Editing a minibinder against a bacterial MOSC domain-containing protein

The binder covers a surface of this bacterial MOSC domain-containing protein where several loops lie beside a helical patch, with arginines and lysines scattered across both. All structures and binding effects here are computed predictions, still to be tested by experiment.

Target sequence: MRSLADLDAHLDNVRAAPRDSGTIELIVLRTSVGERAVVDEAELDIERGVVGDRWITSRSRHTPDGSPHPDQQLTLMSVRSAGAITERDRWPLAGDQLYVDLDLSQENLPIGTQLLLGEALVEISALPHLGCAKFTERFGSDATKWVNGDVGKLLRLRGVNARIVRGGVVRRGDTLRRPG

Starting binder, 68 residues: MTVEELEELMEEEEDDYFDPLLYNYLMMRLYYEDFKESGSEEALRAAISYARSFVKELIRRYEEGELR

Predicted structure:
Amino acid sequence: MRSLADLDAHLDNVRAAPRDSGTIELIVLRTSVGERAVVDEAELDIERGVVGDRWITSRSRHTPDGSPHPDQQLTLMSVRSAGAITERDRWPLAGDQLYVDLDLSQENLPIGTQLLLGEALVEISALPHLGCAKFTERFGSDATKWVNGDVGKLLRLRGVNARIVRGGVVRRGDTLRRPG
Amino acid sequence: MTVEELEELMEEEEDDYFDPLLYNYLMMRLYYEDFKESGSEEALRAAISYARSFVKELIRRYEEGELR
């Protein structure tokens, strides 16, 4: 597992990601607790979330009735951040659905920004996406400090939560960008 | 909530759902372990900062009737 100093050496590369038009590099479904499937395409649905991902059957402590949180239907993680943390074959362990080459920083994608993902439309949500105990178990304490530090939060090194505004199929290699 | 219950919630946490109580406890623990291994004053100050945030969230939950 990489040290904090080694991780910090990757910050310039993370900052250099495209700001306007990026690419979906990997799509992962959380098929059940602790299980992952890498797929070439996935359906995004306003009510079901990423179809095949376990979000729809999840329980949230942040909703009044324990239903799945609408602002957590999917997460985006920078491939440049993920690549600094670990090898590509271990990226699915992070639990994000979309690994993308785009600048995910708060400056570039403020809360409420909409992104076109192929034909689907998502909106960046306010719920923090930060390294947790499971992330620490998988990637180590220095990775957690890195993604959860002040810089890590501003750059969203752990990733960003989104909700689905318009459904559609997304495919590996599709462009993600602001509409218009 | 006891420390043991808190630790169990963190171990049973399946995904990345954000809970500020668990988050501040995790970060306090990580920096305190770093301090214990390295003697770093910066790590200790970080641990104390997260400990303060953890206690503030506990007090808020207690005062608002959210603590079990």

At the start, the loop after the binder's first helix lies mainly against the target's loops, while its second helix covers the helical patch.

Trial 1, Y17N/Y23H, is predicted to be helpful. In the binder's loop, Tyr17 rested against target Gln72, whereas Asn17 hydrogen-bonds to it and to the backbone of target Arg59 and Arg61. In the second helix, His23 keeps Tyr23's contact with target Asn148 but loses Leu130 and Lys153. The binder repositions, and its Asp16 gains a salt bridge to target Arg30. A small amide plausibly suits the exposed backbone, though neither edit is isolated. This becomes the best design so far.

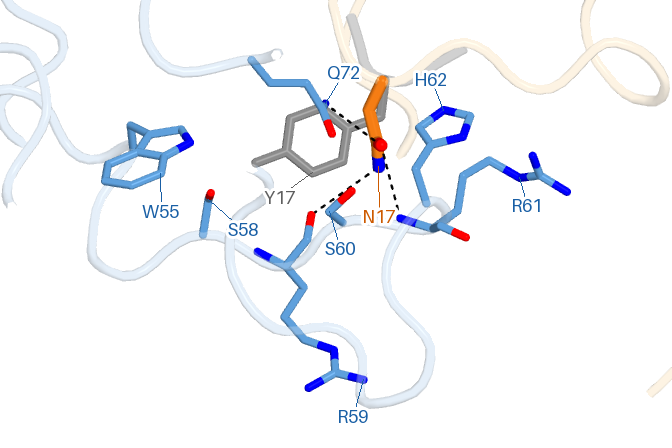
Y17N near target Arg59, Arg61 and Gln72, with the old side chain gray, the new one orange and target residues blue. Each close-up shows one of several predicted models, with close polar atoms joined by dashes; the text counts only contacts that most of the models share.

Trial 2, D16S/L30I, is predicted to be harmless but no gain, so it is not kept. Binder Ser16 loses the Arg30 salt bridge yet retains backbone hydrogen bonds to target Gln72, His129 and Asn161. On the second helix, Ile30 trades target Thr136 for Lys145 while staying against Ser141 and Thr144. Preserved backbone bonding and hydrophobic bulk may explain the tolerance.

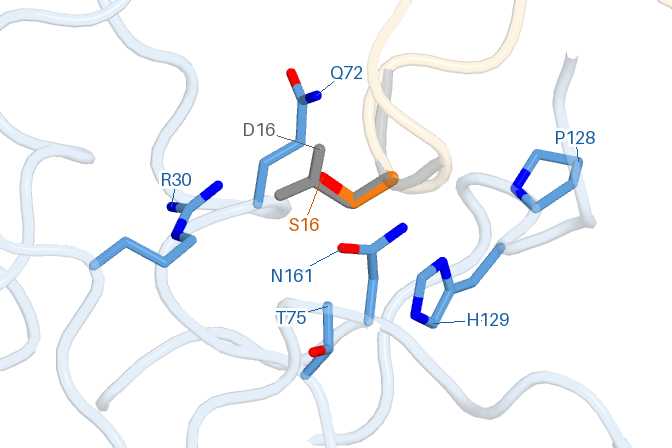
D16S beside target Arg30, Gln72, His129 and Asn161.

Trial 3 makes E13L/L26F and is predicted to be harmful. Binder loop residue 13 leaves target Cys132 for Arg61, while Phe26 in the second helix adds target Thr144 to Cys132 and Ala133. The binder moves and its Glu14 and Asp16 lose their salt bridges, which may outweigh the added packing.

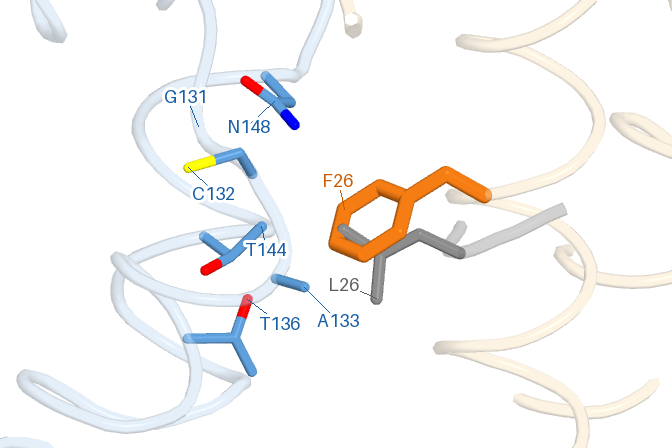
L26F with target Cys132, Ala133 and Thr144.

In trial 4, E14D/D34S is predicted to be very harmful. Binder Glu14 had paired with target Arg54 and Lys134, and second-helix Asp34 with target Lys145. The variant cannot be placed reliably, so blaming the shortened or missing acid is only an inference.

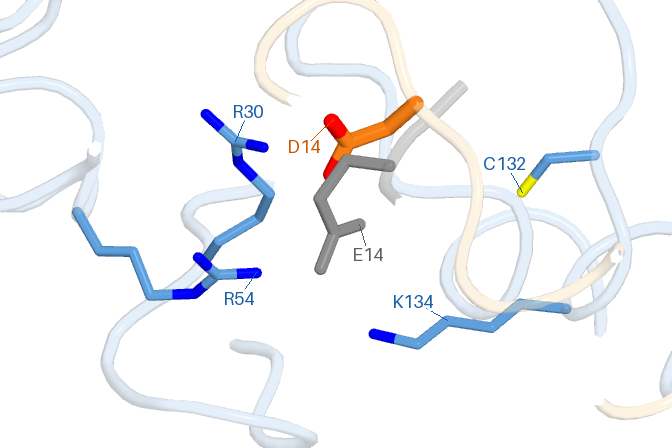
E14D laid onto the earlier pose, near target Arg54 and Lys134.

Trial 5, E14K/Y50F, is also predicted to be very harmful. Binder Lys14 loses both salt bridges, plausibly repelled by glutamate's former partners. Third-helix Tyr50 only grazed target Asn148, and Phe50 finds no lasting contact, so the charge reversal is the likelier cause.

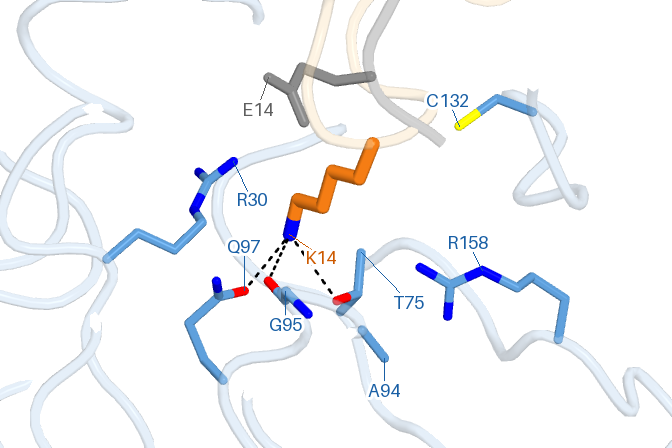
E14K with target Arg30, Cys132 and Arg158.

Trial 6, E13Q/F18Y, is predicted to be helpful. In the binder's loop, Gln13 still touches target Cys132, and Tyr18 keeps the backbone hydrogen bond to target His62 and the packing against Pro128 and Leu130. Binder Asn17 loses its bond to target Arg59. These contacts do not explain the gain, but both edits join the best design so far.

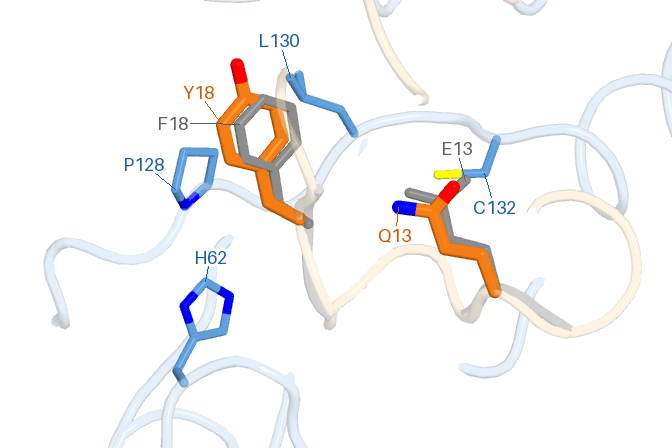
F18Y and E13Q with target His62, Pro128, Leu130 and Cys132.

Trial 7 brings Q13R/Y31N, predicted to be very harmful. Binder Arg13 leaves target Cys132, and second-helix Asn31 only brushes target Lys145, where tyrosine had packed. The binder shifts, and its Asp15 loses backbone bonds to target His129 and Leu130. Both added positive charge and the lost ring could contribute.

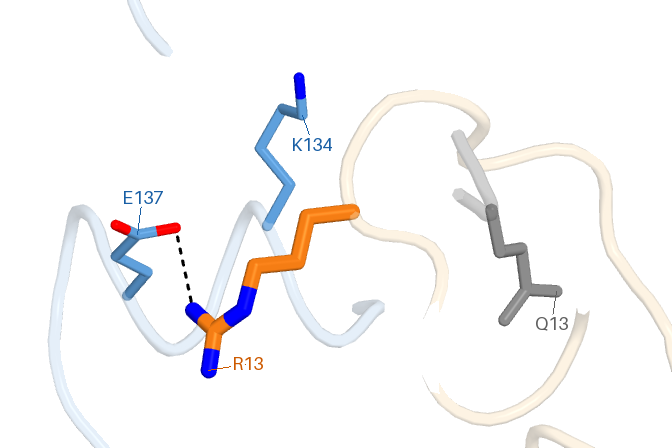
Q13R near target Lys134 and Glu137, with the old binder laid onto the new pose.

For trial 8, D16G/R61M is predicted to be harmful. Replacing the binder's third-helix Arg61 removes a like charge near the target's own Arg61. However, binder Gly16 loses the bonds to target Arg30, Gln72 and Asn161, and neighboring Asp15 changes partners, suggesting that glycine loosens the loop.

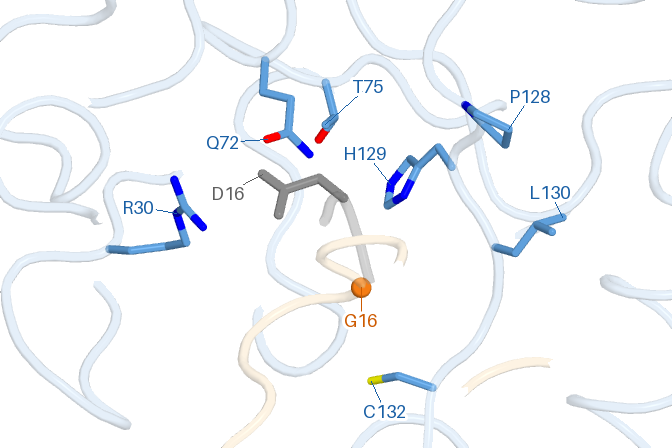
D16G among target Arg30, Gln72, His129 and Leu130.

Trial 9, E14F/D15L, is predicted to be very harmful. Binder Asp15 had hydrogen-bonded along target His129, Leu130 and Cys132 and paired with Arg158. In a changed pose, Leu15 lies by target Arg30 and Arg54, while Phe14 swaps its salt bridges for packing along target Arg59 to Arg61. Hydrophobic contact seems a poor substitute for acids on this basic patch.

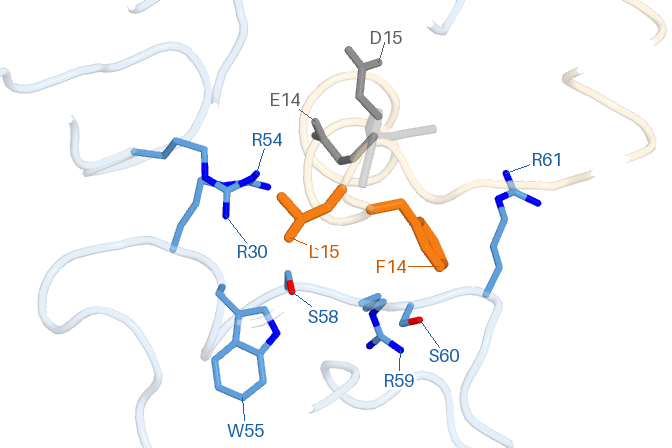
D15L and E14F near target Arg30, Arg54 and Arg61, with the old binder laid onto the new pose.

In trial 10, D16G/N17E is predicted to be harmful. Binder Gly16 keeps only its backbone bond to target Gln72, and Glu17 loses asparagine's hydrogen bonds to target Arg61 and Gln72. Moving the acid one position along apparently does not replace those interactions.

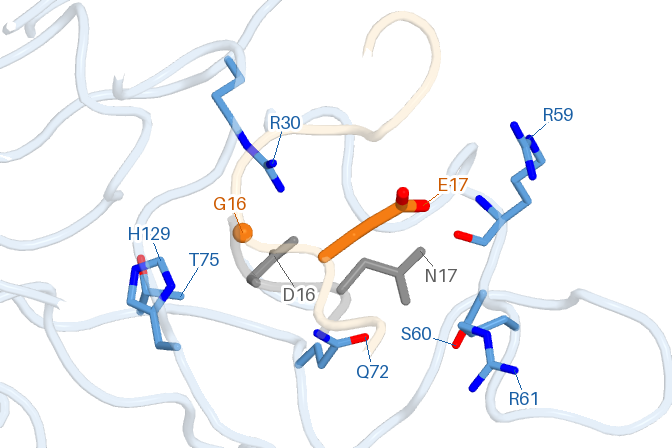
D16G and N17E with target Arg30, Arg59, Arg61 and Gln72.

Trial 11 makes E14I/Y31K and is predicted to be very harmful. The binder settles differently, with Ile14 lacking any stable partner in place of target Arg54 and Lys134. Its Lys31 hardly reaches target Lys145, perhaps because a like charge has replaced a ring that could lie along the lysine's carbon chain.

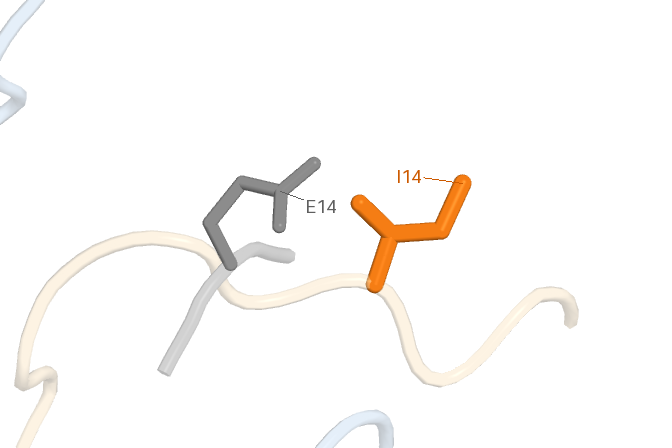
E14I with the old binder laid onto the new pose and no target residue near enough to draw.

Trial 12, M10Y/N17L, is predicted to be very harmful. First-helix Tyr10 touches target Ala133 as methionine did. Binder Leu17 is about asparagine's size but cannot make its side-chain hydrogen bonds, which may be why nearby Glu14 and Asp15 also lose interactions.

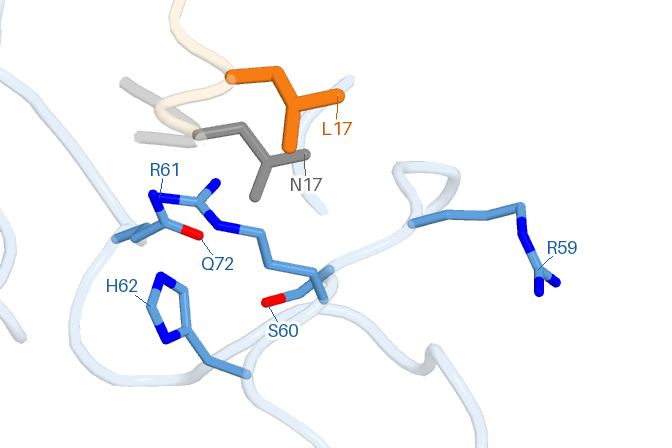
N17L beside target Arg61 and Gln72.

With D16P/Y18E, trial 13 is predicted to be harmful. Binder Pro16 exchanges its polar bonds for packing against target His129 and Arg158. Binder Glu18 gains a salt bridge to target Arg61 but gives up Leu130. Proline lacks a backbone NH and may distort the loop, consistent with Asp15 losing its backbone bonds.

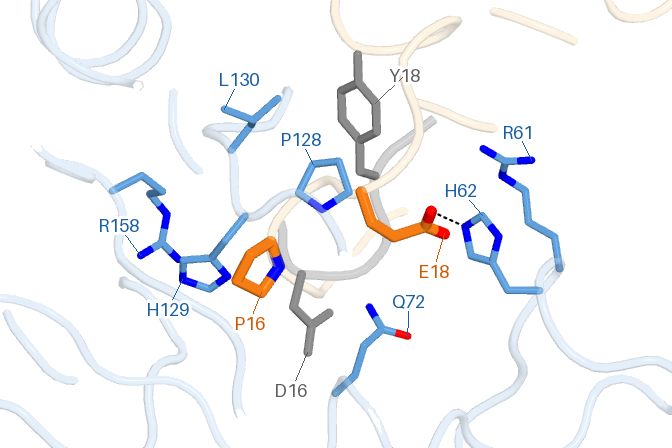
D16P and Y18E with target Arg61, His62, His129 and Arg158.

Trial 14, Y18F/D19E, is predicted to be very harmful. Binder Phe18 retains tyrosine's contacts, but Glu19 loses the packing and salt bridge that Asp19 made with target Arg61. Since earlier designs accommodated Phe18, the longer acid is a likely contributor, although it is not tested alone.

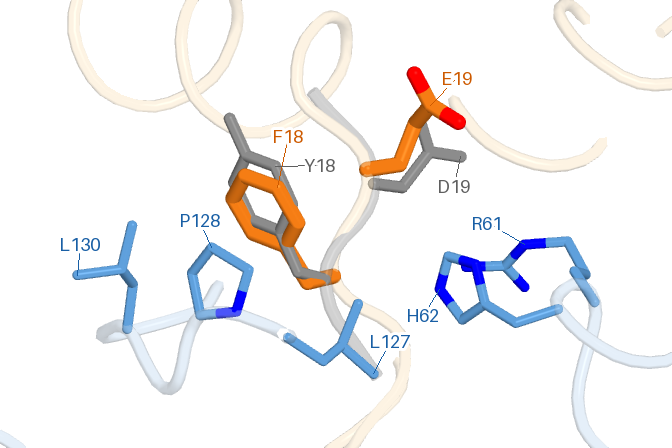
Y18F and D19E near target Arg61, His62, Pro128 and Leu130.

In trial 15, P20G/L30D is predicted to be very harmful, and no dependable bound arrangement emerges. In the binder's second helix, Pro20 had only skimmed target Arg61, while Leu30 sat against target Thr136, Ser141 and Thr144. Burying a charge there is probably costly, and glycine may add flexibility.

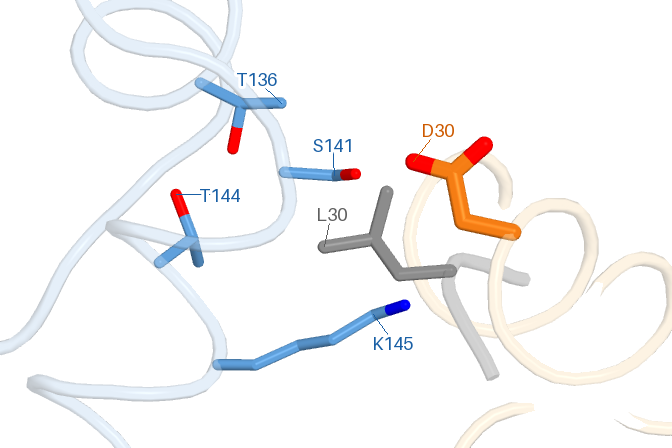
L30D with target Thr136, Ser141, Thr144 and Lys145.

Trial 16, E12Q/N17Y, is predicted to be harmful. First-helix residue 12 gives up only a marginal contact with target Lys134. Binder Tyr17 leans on target Arg61 without asparagine's hydrogen bonds, and Asp15 loses its hold on target Leu130, again suggesting that the small amide fits better.

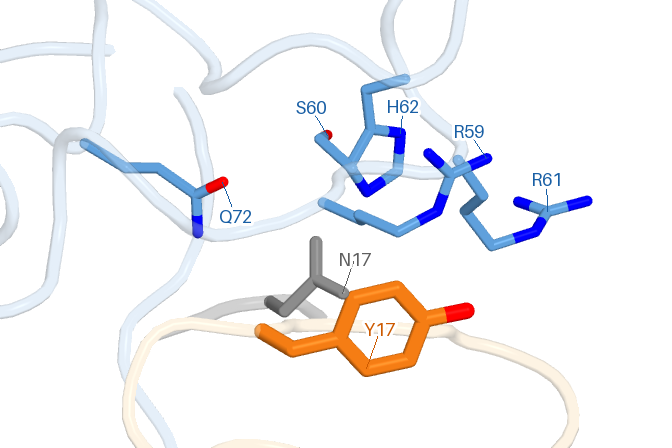
N17Y beside target Arg59, Arg61 and Gln72.

Trial 17 combines D16G/N17Y and is predicted to be harmful. Binder Gly16 keeps the backbone bond to target Gln72 but loses Arg30 and Asn161, while Tyr17 merely grazes Gln72. As in the other Gly16 variants, binder Asp15 turns to target Arg36 and Arg138, and these new salt bridges apparently do not compensate.

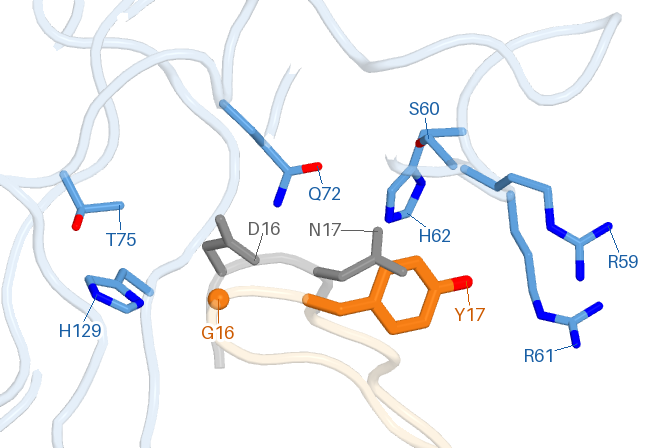
D16G and N17Y with target Arg30, Arg61 and Gln72.

Trial 18, Q13F/D16E, is predicted to be very harmful. Binder Phe13 leaves target Cys132 for Arg59 to Arg61. In the altered pose, binder Glu16 pairs with target Arg30 and Arg54, while Glu14 loses both its salt bridges. The ring may pull the loop aside, or the longer acid may compete for Arg54.

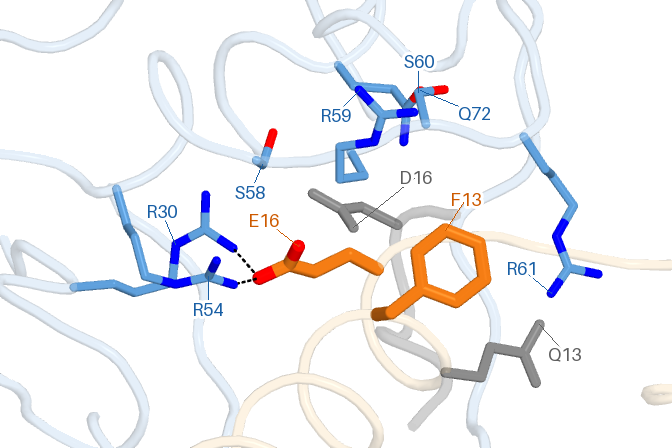
D16E and Q13F near target Arg30, Arg54 and Arg61, with the old binder laid onto the new pose.

The best design overall comes from trial 6. It carries E13Q/Y17N/F18Y/Y23H and is predicted to be far better than the start, with a confidently modelled interface.

Final sequence: MTVEELEELMEEQEDDNYDPLLHNYLMMRLYYEDFKESGSEEALRAAISYARSFVKELIRRYEEGELR

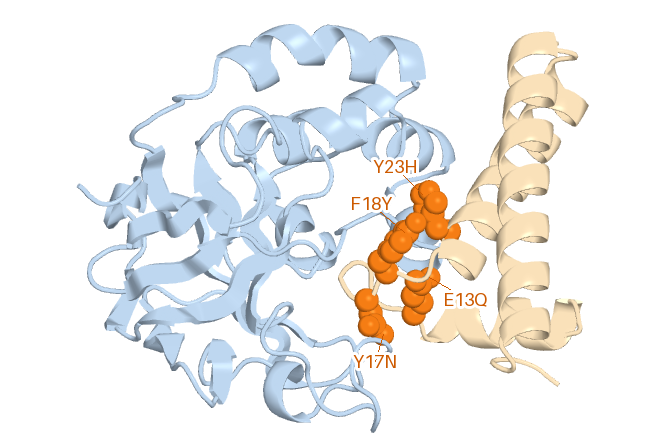
The final complex, with the target pale blue, the binder pale orange and side chains that differ from the start as orange spheres.

The predictions favor an acidic, precisely fitted binder loop. Glu14 reaches target Arg54 and Lys134, Asp15 bonds along target His129 to Cys132 and pairs with Arg158, and Asp19 meets target Arg61. Binder position 16 suits a small polar residue that preserves the backbone bonds, aspartate or apparently serine. Position 17 favors asparagine's hydrogen-bonding amide, and 18 an aromatic ring over target Pro128 and Leu130, best as tyrosine alongside binder Gln13.

On the second helix, the favored designs keep Leu26 by target Cys132 and Ala133, leucine or isoleucine at 30, and Tyr31 and Asp34 at target Lys145. Because edits came in pairs, these individual preferences remain inferences. The predictions argue against bulky hydrophobic or positive residues at binder positions 13 and 14, glycine or proline at 16, a charge at 30, and changing the length of the loop's acids, even where a variant gains new contacts elsewhere.